Biochemist: This site on a NUDIX family hydrolase mixes aromatic and aliphatic side chains with charges of both signs, so a binder has to cover greasy surface without stranding polar groups. Our candidate is a helical minibinder of 77 residues.

The target is: MMKRSEPVTLTNMCMIKKKDKILVLDRNDPVWPGLTFPGGHVESHESFHDSVVREIKEETGLLIKNPHLVGVKQFFDKNDERYLVFFYVATEFTGTVKASDEGKLTWMTKEELTSKKLAYNFDHDLPVFFDKNLSEHLLDGKIDQTY

The starting binder is: SLREEVARSIEELIEEVRQAIEELRGSAEAAGQLKEVLSLGEQGLERFRQGKMSGHHMKLFEYAVRRAMKEIIEAAQ

Co-folded model of the target and the binder:
């Protein structure tokens, strides 16, 4: 088998929980609205753990501890280059939620979250965060598949 | 820079939508739908340049716009 490598954009998204509440980013944006979780990019030579801790601190003001990788999302850009989102869950953190320029950060229950307008395709991401038997969401043209 | 790469990618997508509008100008319905997709793409790029969207979110936005374009083209065939 020939050795293969490909360009990949590496990112993350974190569900932060306190008891029955989840920290949700509401991008009340006229062009790209809907509820999502905070996250960002993995930097060069940065561990996935350190990346999600850094991104969450930057986006929310919270210092998360012991985030758990629970799954991934993949989609492909116009050049068929893979875009990968690491899904993390964190139930331990310190600090105080700060105002975000990307939208409003709000604590809500799972029921509140699932009853509101979600960001594009985020409803298909949520099962990976909530069901321990799921670990992947693939979005590739007409394919929209959870595994 | 990552922001410059994101902006170029969306600009290229916008041009692809413009080309699709021209190719399908004989179908008023398809061309009209593509003009709505074009407007969405242009508005998203403008907000990105204003610093009101992160590059992280803009890649999935680009994907969504491209899917909408492709679905309109496929439906017109």
């Amino acid at each position: 088998m020939m050795k293969r490598s490909e360009p990949v954009t590496l990112t993350n998204m974190c569900m932060i929980k306190k008891k029955d509440k989840i920290l949700v980013l509401d991008r009340n944006d006229p062009v790209w609205p809907g509820l999502t979780f905070p996250g960002g990019h993995v930097e060069s030579h940065e561990s996935f753990h350190d990346s999600v801790v850094r991104e969450i601190k930057e986006e929310t003001g919270l210092l998360i501890k012991n985030p758990h990788l629970v799954g991934v999302k993949q989609f492909f850009d116009k050049n068929d280059e893979r875009y990968l989102v690491f899904f993390y869950v964190a139930t331990e953190f310190t600090g105080t939620v700060k105002a975000s320029d990307e939208g409003k950060l709000t604590w809500m229950t799972k029921e509140e979250l699932t009853s509101k307008k979600l960001a594009y395709n985020f409803d298909h991401d949520l099962p990976v965060f909530f069901d321990k038997n799921l670990s992947e969401h693939l979005l590739d043209g007409k394919i929209d598949q959870t595994y | 820079s990552l922001r410059e790469e994101v902006a170029r990618s969306i600009e290229e997508l916008i041009e692809e939508v413009r080309q699709a509008i021209e190719e399908l100008r004989g179908s008023a319905e398809a061309a009209g739908q593509l003009k709505e997709v074009l407007s969405l793409g242009e508005q998203g790029l403008e907000r990105f340049r204003q610093g009101k969207m992160s590059g992280h979110h803009m890649k999935l936005f680009e994907y969504a716009v491209r899917r909408a374009m492709k679905e309109i083209i496929e439906a017109a065939q």

Structural biologist: Every structure and outcome here is a computed prediction, and none of it is measured.

Biochemist: What happens with Y to S at binder position 63?

Structural biologist: Y63, on helix 3, lies against the target's F75 and L139 and hydrogen-bonds to the backbone of G141. The swap scores far below the start. The binder can't be placed reliably, but serine is probably too small to cover that hydrophobic patch.

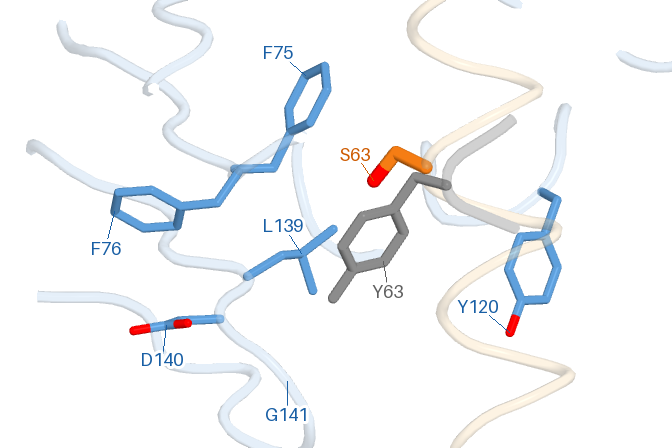
Y to S at position 63, with the old side chain gray, the new one orange, and target residues including F75, L139 and G141 blue. The close-ups each come from a single predicted structure, whose polar contacts are dashed; only those that persist from model to model count as bonds in the text.

Biochemist: And Y to A at position 63?

Structural biologist: That replaces the same ring on target F75 and L139. It ranks far worse than the start, with no dependable placement. Alanine suits a helix, so the missing side chain is a likelier cause than a weakened helix.

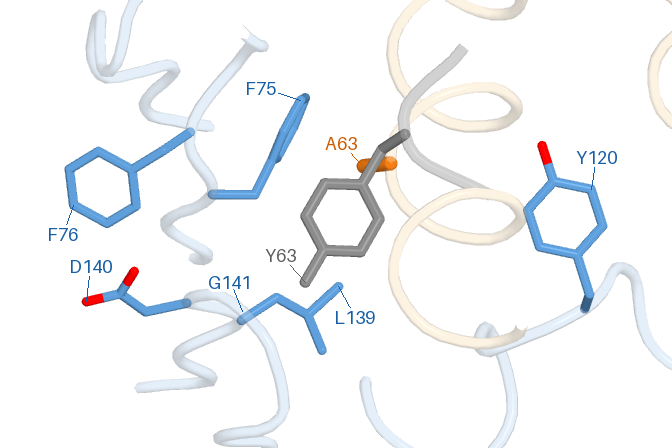
Y to A at position 63, with target F75, L139 and G141.

Biochemist: What about A to Y at position 64?

Structural biologist: A64, also on helix 3, nestles against target W32 and Y120. Tyrosine is predicted to impair binding greatly. The resulting geometry is uncertain, though there may be no room for another ring between those two.

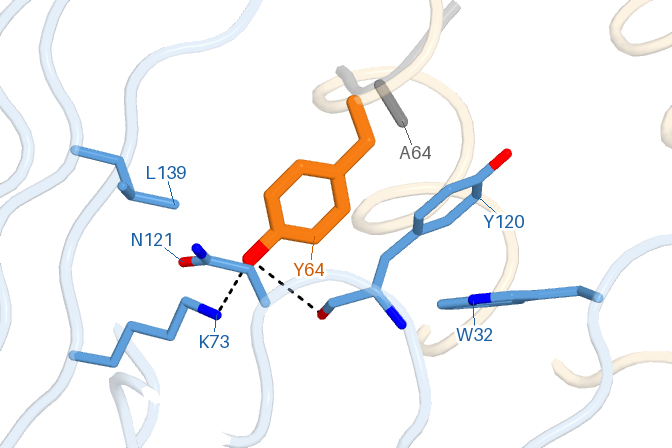
A to Y at position 64, with target W32 and Y120.

Biochemist: How does K to Y at position 59 fare?

Structural biologist: From helix 3, K59 rests on target F75 and Y83 and forms a salt bridge with D77. The variant is about level with the start, which remains the running best. Tyrosine keeps both aromatic contacts without the salt bridge, suggesting that the charge pair is dispensable or that the ring makes up for it.

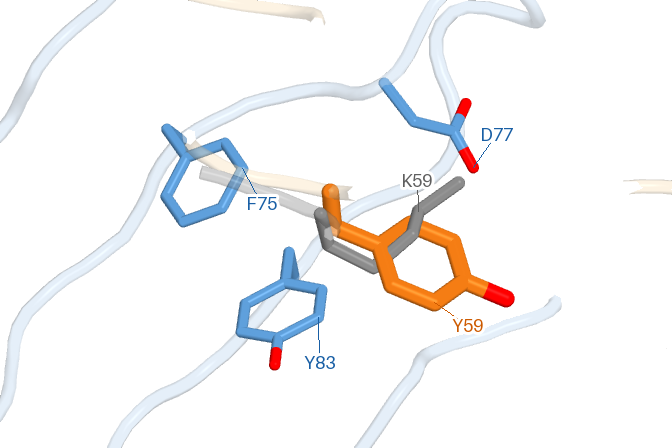
K to Y at position 59, with target F75, D77 and Y83.

Biochemist: And K to R at position 52?

Structural biologist: K52 sits in a binder loop and only grazes target D29. Arginine ranks far worse than the start. No trustworthy arrangement emerges, and with the charge unchanged, lysine's faint contact doesn't explain the drop.

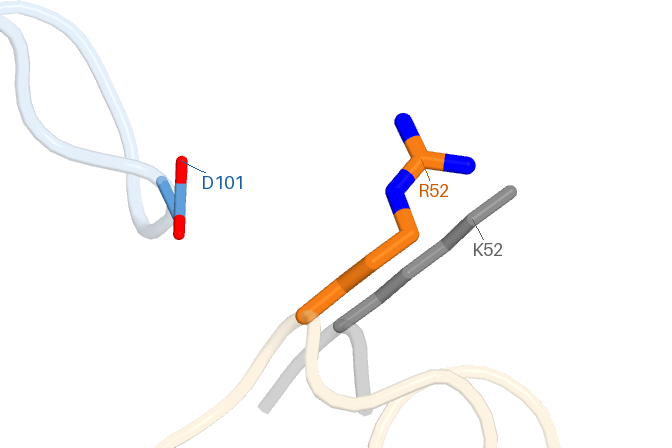
K to R at position 52, with target D101.

Biochemist: What does S to Y at position 9 do?

Structural biologist: S9, on helix 1, just brushes target K78. This step scores below the start and leaves the binder's position uncertain. The bulky ring may crowd that target loop, but that is a guess.

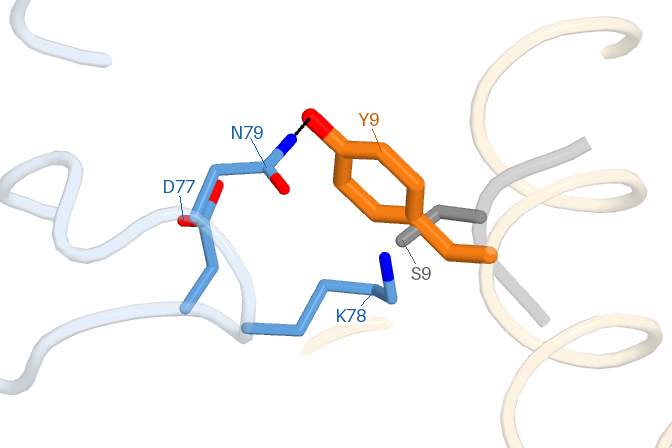
S to Y at position 9, with target D77, K78 and N79.

Biochemist: How about Y to V at position 63?

Structural biologist: This is again the tyrosine touching target F75, L139 and G141. Valine scores far below the start, with no reliable complex to inspect. Taken with serine and alanine, it suggests that a short side chain falls short here even when hydrophobic.

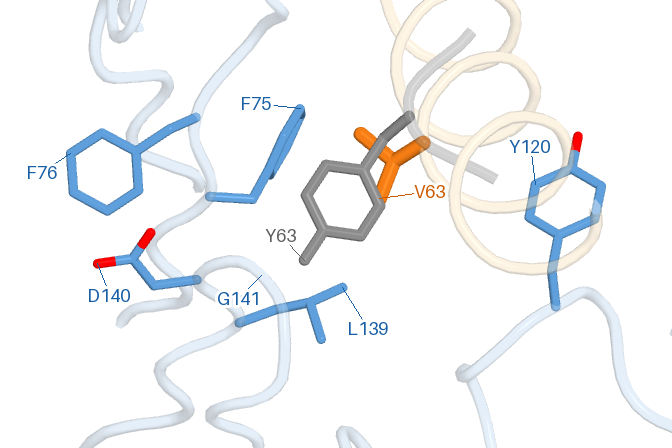
Y to V at position 63, with target F75, L139 and G141.

Biochemist: What about K to D at position 59?

Structural biologist: That reverses the charge of the lysine lying on target F75 and Y83 and paired with D77. It ranks better and becomes the running best. D59 hydrogen-bonds to target H41 and Y83 and still leans on Y83. Nearby, binder S54 gains a backbone hydrogen bond to target E102. Binder H56 loses its backbone hydrogen bond to Y83, but now touches target G39 and bonds to its backbone. A short acceptor probably suits H41 and Y83 better than lysine or tyrosine does.

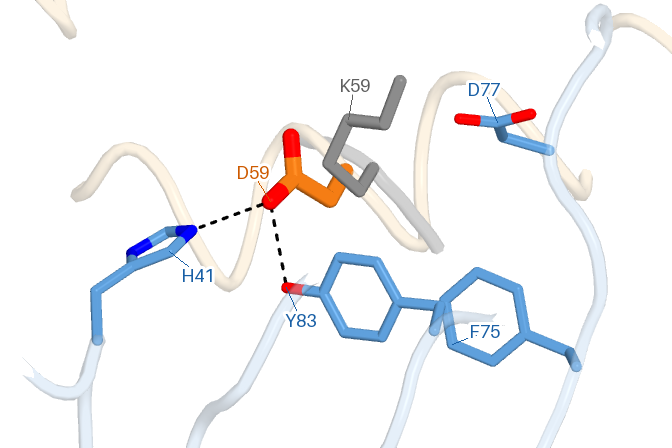
K to D at position 59, with target H41, D77 and Y83.

Biochemist: With D59 carried forward, what does E to D at position 62 do?

Structural biologist: E62, on helix 3, makes only glancing contact with target K78. The ranking hardly moves, so glutamate stays. The shorter aspartate has no steady partner, while binder S9 settles against K78. Presumably so faint a contact costs little to lose.

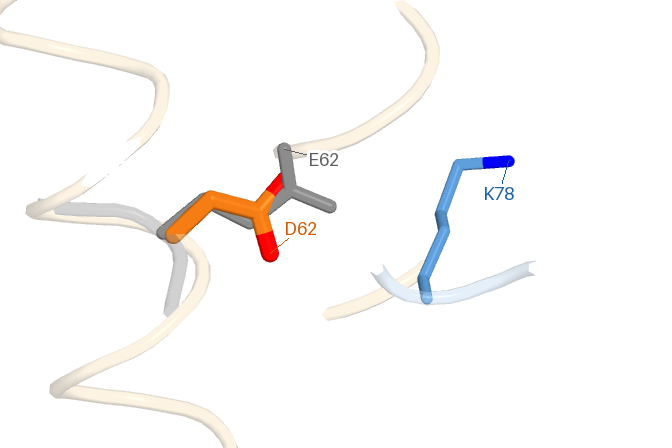
E to D at position 62, with target K78.

Biochemist: And R to Y at position 66?

Structural biologist: R66, on helix 3, lies against target K78, putting positive charges close together. The swap is predicted to improve binding and joins D59 in the running best. Y66 keeps the contact, likely giving the lysine a neutral surface without the repulsion. Binder L13 now reaches K78 too, and binder H56 touches target V85 and hydrogen-bonds to Y83 instead of G39. Binder L60 and Y63 lose contact with target Y120 and L139, respectively.

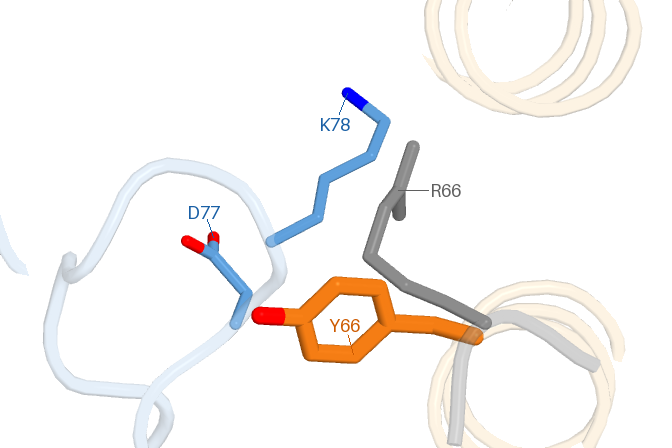
R to Y at position 66, with target D77 and K78.

Biochemist: What comes of Q to M at position 43?

Structural biologist: Q43, on helix 2, rests on target V31. Methionine scores about the same as the running best and isn't kept. It touches V31 as well, and binder Y63 regains target L139. Either side chain seems able to cover that valine.

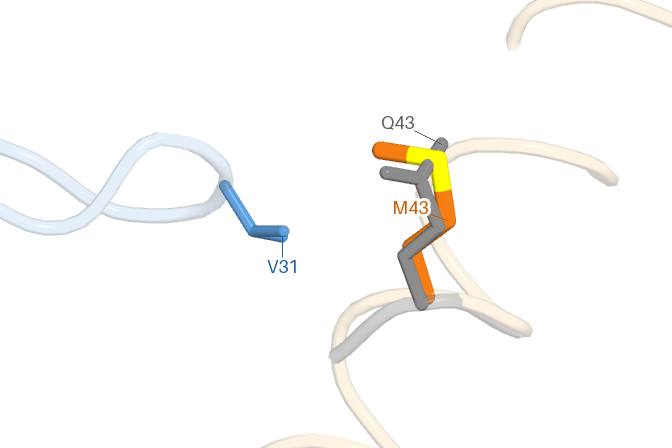
Q to M at position 43, with target V31.

Biochemist: How does H to F at position 56 fare?

Structural biologist: H56, on helix 3, sits among the target's strand residues T11, G39, G40 and V85 and hydrogen-bonds to Y83. Phenylalanine scores above the running best and is carried forward with D59 and Y66. It gives up the hydrogen bond, keeps the other contacts and adds target M13, while binder E74 forms a salt bridge with target K142. This largely nonpolar pocket probably welcomes a greasier side chain.

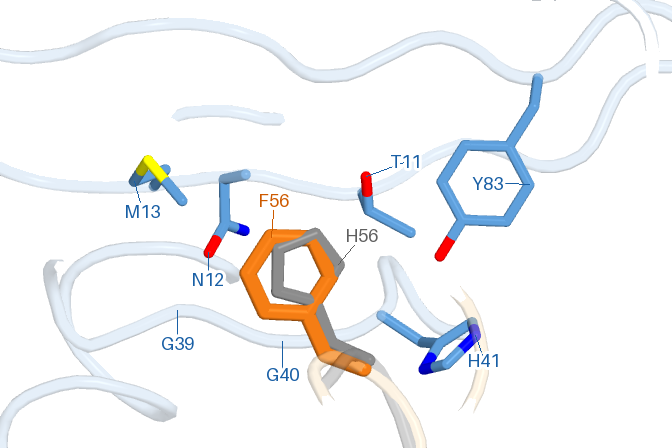
H to F at position 56, with target T11, M13, G39 and G40.

Biochemist: And L to M at position 13?

Structural biologist: The binder's L13, on helix 1, leans on target K78. Predicted binding is essentially unchanged, and leucine stays. Methionine makes the same contact, presumably offering a similar surface to the lysine's carbon chain.

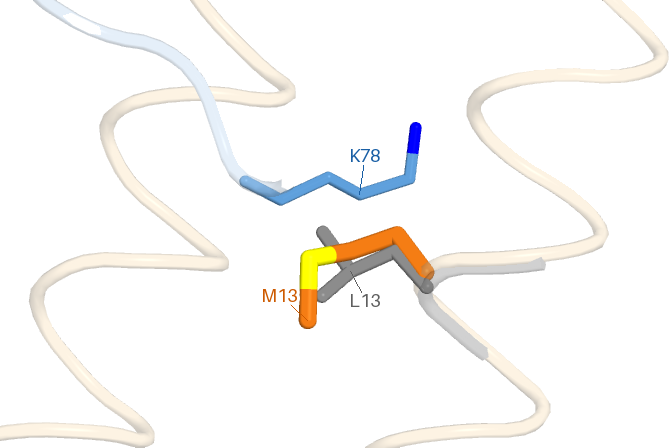
L to M at position 13, with target K78.

Biochemist: What about F to L at position 56?

Structural biologist: F56 occupies the pocket of target T11, M13, G39, G40 and V85. The two versions rank about equally, so phenylalanine remains. Leucine reaches all of those except V85, which suggests that nonpolar bulk matters more here than aromaticity.

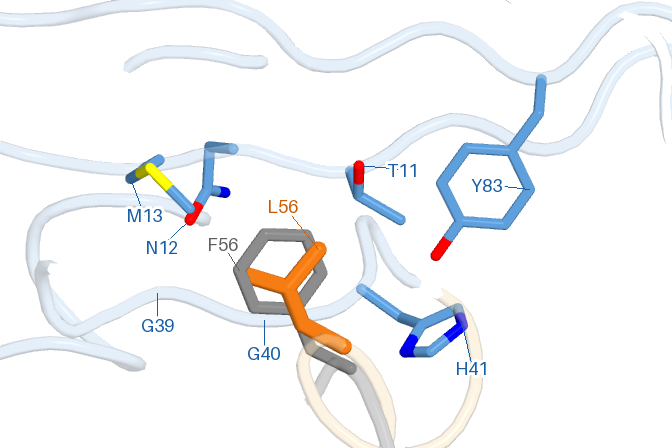
F to L at position 56, with target T11, M13, G39 and G40.

Biochemist: What happens with L to E at position 13?

Structural biologist: An acid replaces the leucine lying against target K78, and the design ranks worse than the running best. E13 touches the lysine without forming a salt bridge, and binder Y63 picks up target L139. Since leucine and methionine both serve, the likely cost is an unpaired charge where a nonpolar surface fits.

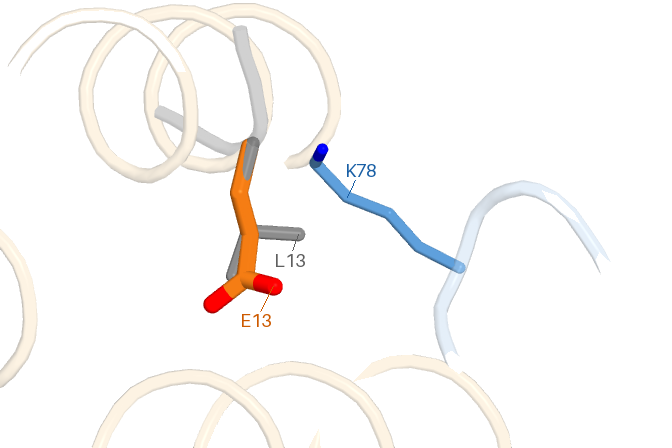
L to E at position 13, with target K78.

Biochemist: And S to P at position 9?

Structural biologist: In the running best, S9 hydrogen-bonds to target K78. Proline is predicted to impair binding. It scarcely reaches K78, and the salt bridge that binder E62 now makes with that lysine is lost too. Proline has no hydroxyl and may also distort helix 1.

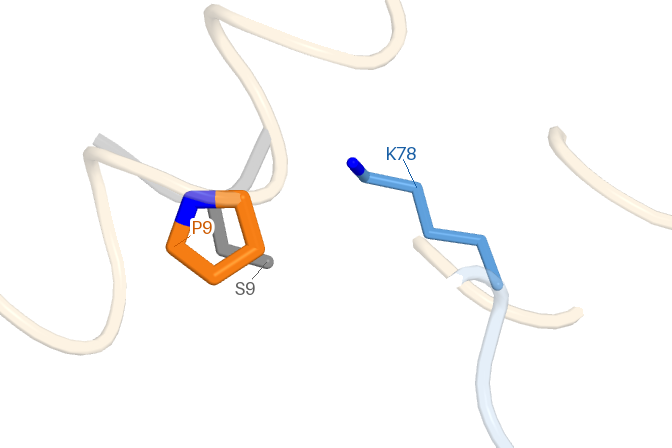
S to P at position 9, with target K78.

Biochemist: How about Y to F at position 63?

Structural biologist: Y63 now lies against target F75 and Y120. This step scores level with the running best, so tyrosine stays. F63 keeps both contacts and adds target L139. Binder R67 gains target Y120 and L139, and hydrogen-bonds to the backbone of G141 instead of just resting on it. The ring seems to matter more than the hydroxyl, although the serine, alanine and valine comparisons come from the starting design.

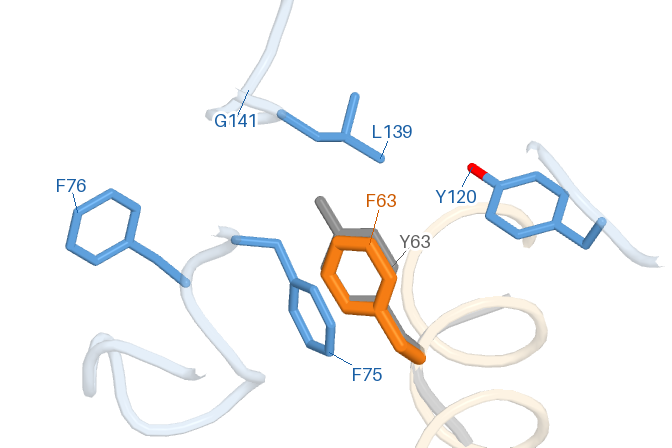
Y to F at position 63, with target F75, Y120 and L139.

Biochemist: Which design ranks best overall?

Structural biologist: The one combining K to D at position 59, R to Y at position 66 and H to F at position 56. It ranks far better than the start, and its interface is predicted with confidence.

Its sequence is: SLREEVARSIEELIEEVRQAIEELRGSAEAAGQLKEVLSLGEQGLERFRQGKMSGFHMDLFEYAVYRAMKEIIEAAQ

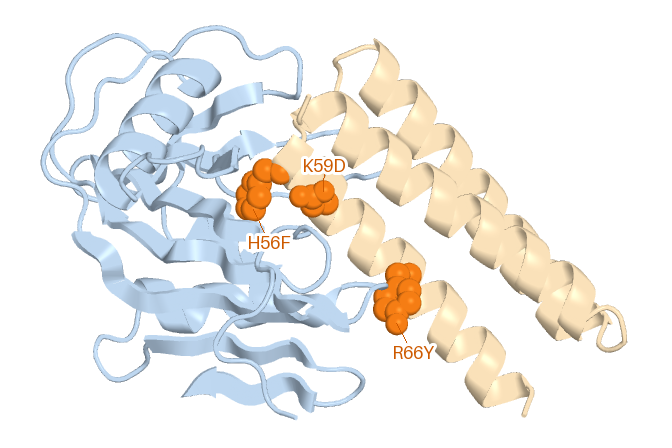
The whole final complex, with the target pale blue, the binder pale orange, and side chains that differ from the start as orange spheres.

Biochemist: So what does this target want from a binder?

Structural biologist: The predictions favor an interface carried mainly by helix 3. They prefer phenylalanine or leucine at binder position 56, in the pocket by target M13, and aspartate at 59 to hydrogen-bond with target H41 and Y83. They also favor an aromatic ring at 63 over target F75, and a small alanine at 64 against target Y120.

Around target K78, they favor neutral tyrosine at binder position 66 and leucine or methionine at 13, with binder S9, E12 and E62 as polar partners. In the modelled complex, binder L40, M53, L60 and F61 cover target V31 and W32, and binder H57 bonds to target E102, though no swap tests those positions.

The predictions argue against short side chains at binder position 63, a bulky ring at 64, positive charge at 66, glutamate at 13, and tyrosine or proline at 9. They also disfavor arginine at 52, for reasons the contacts don't reveal.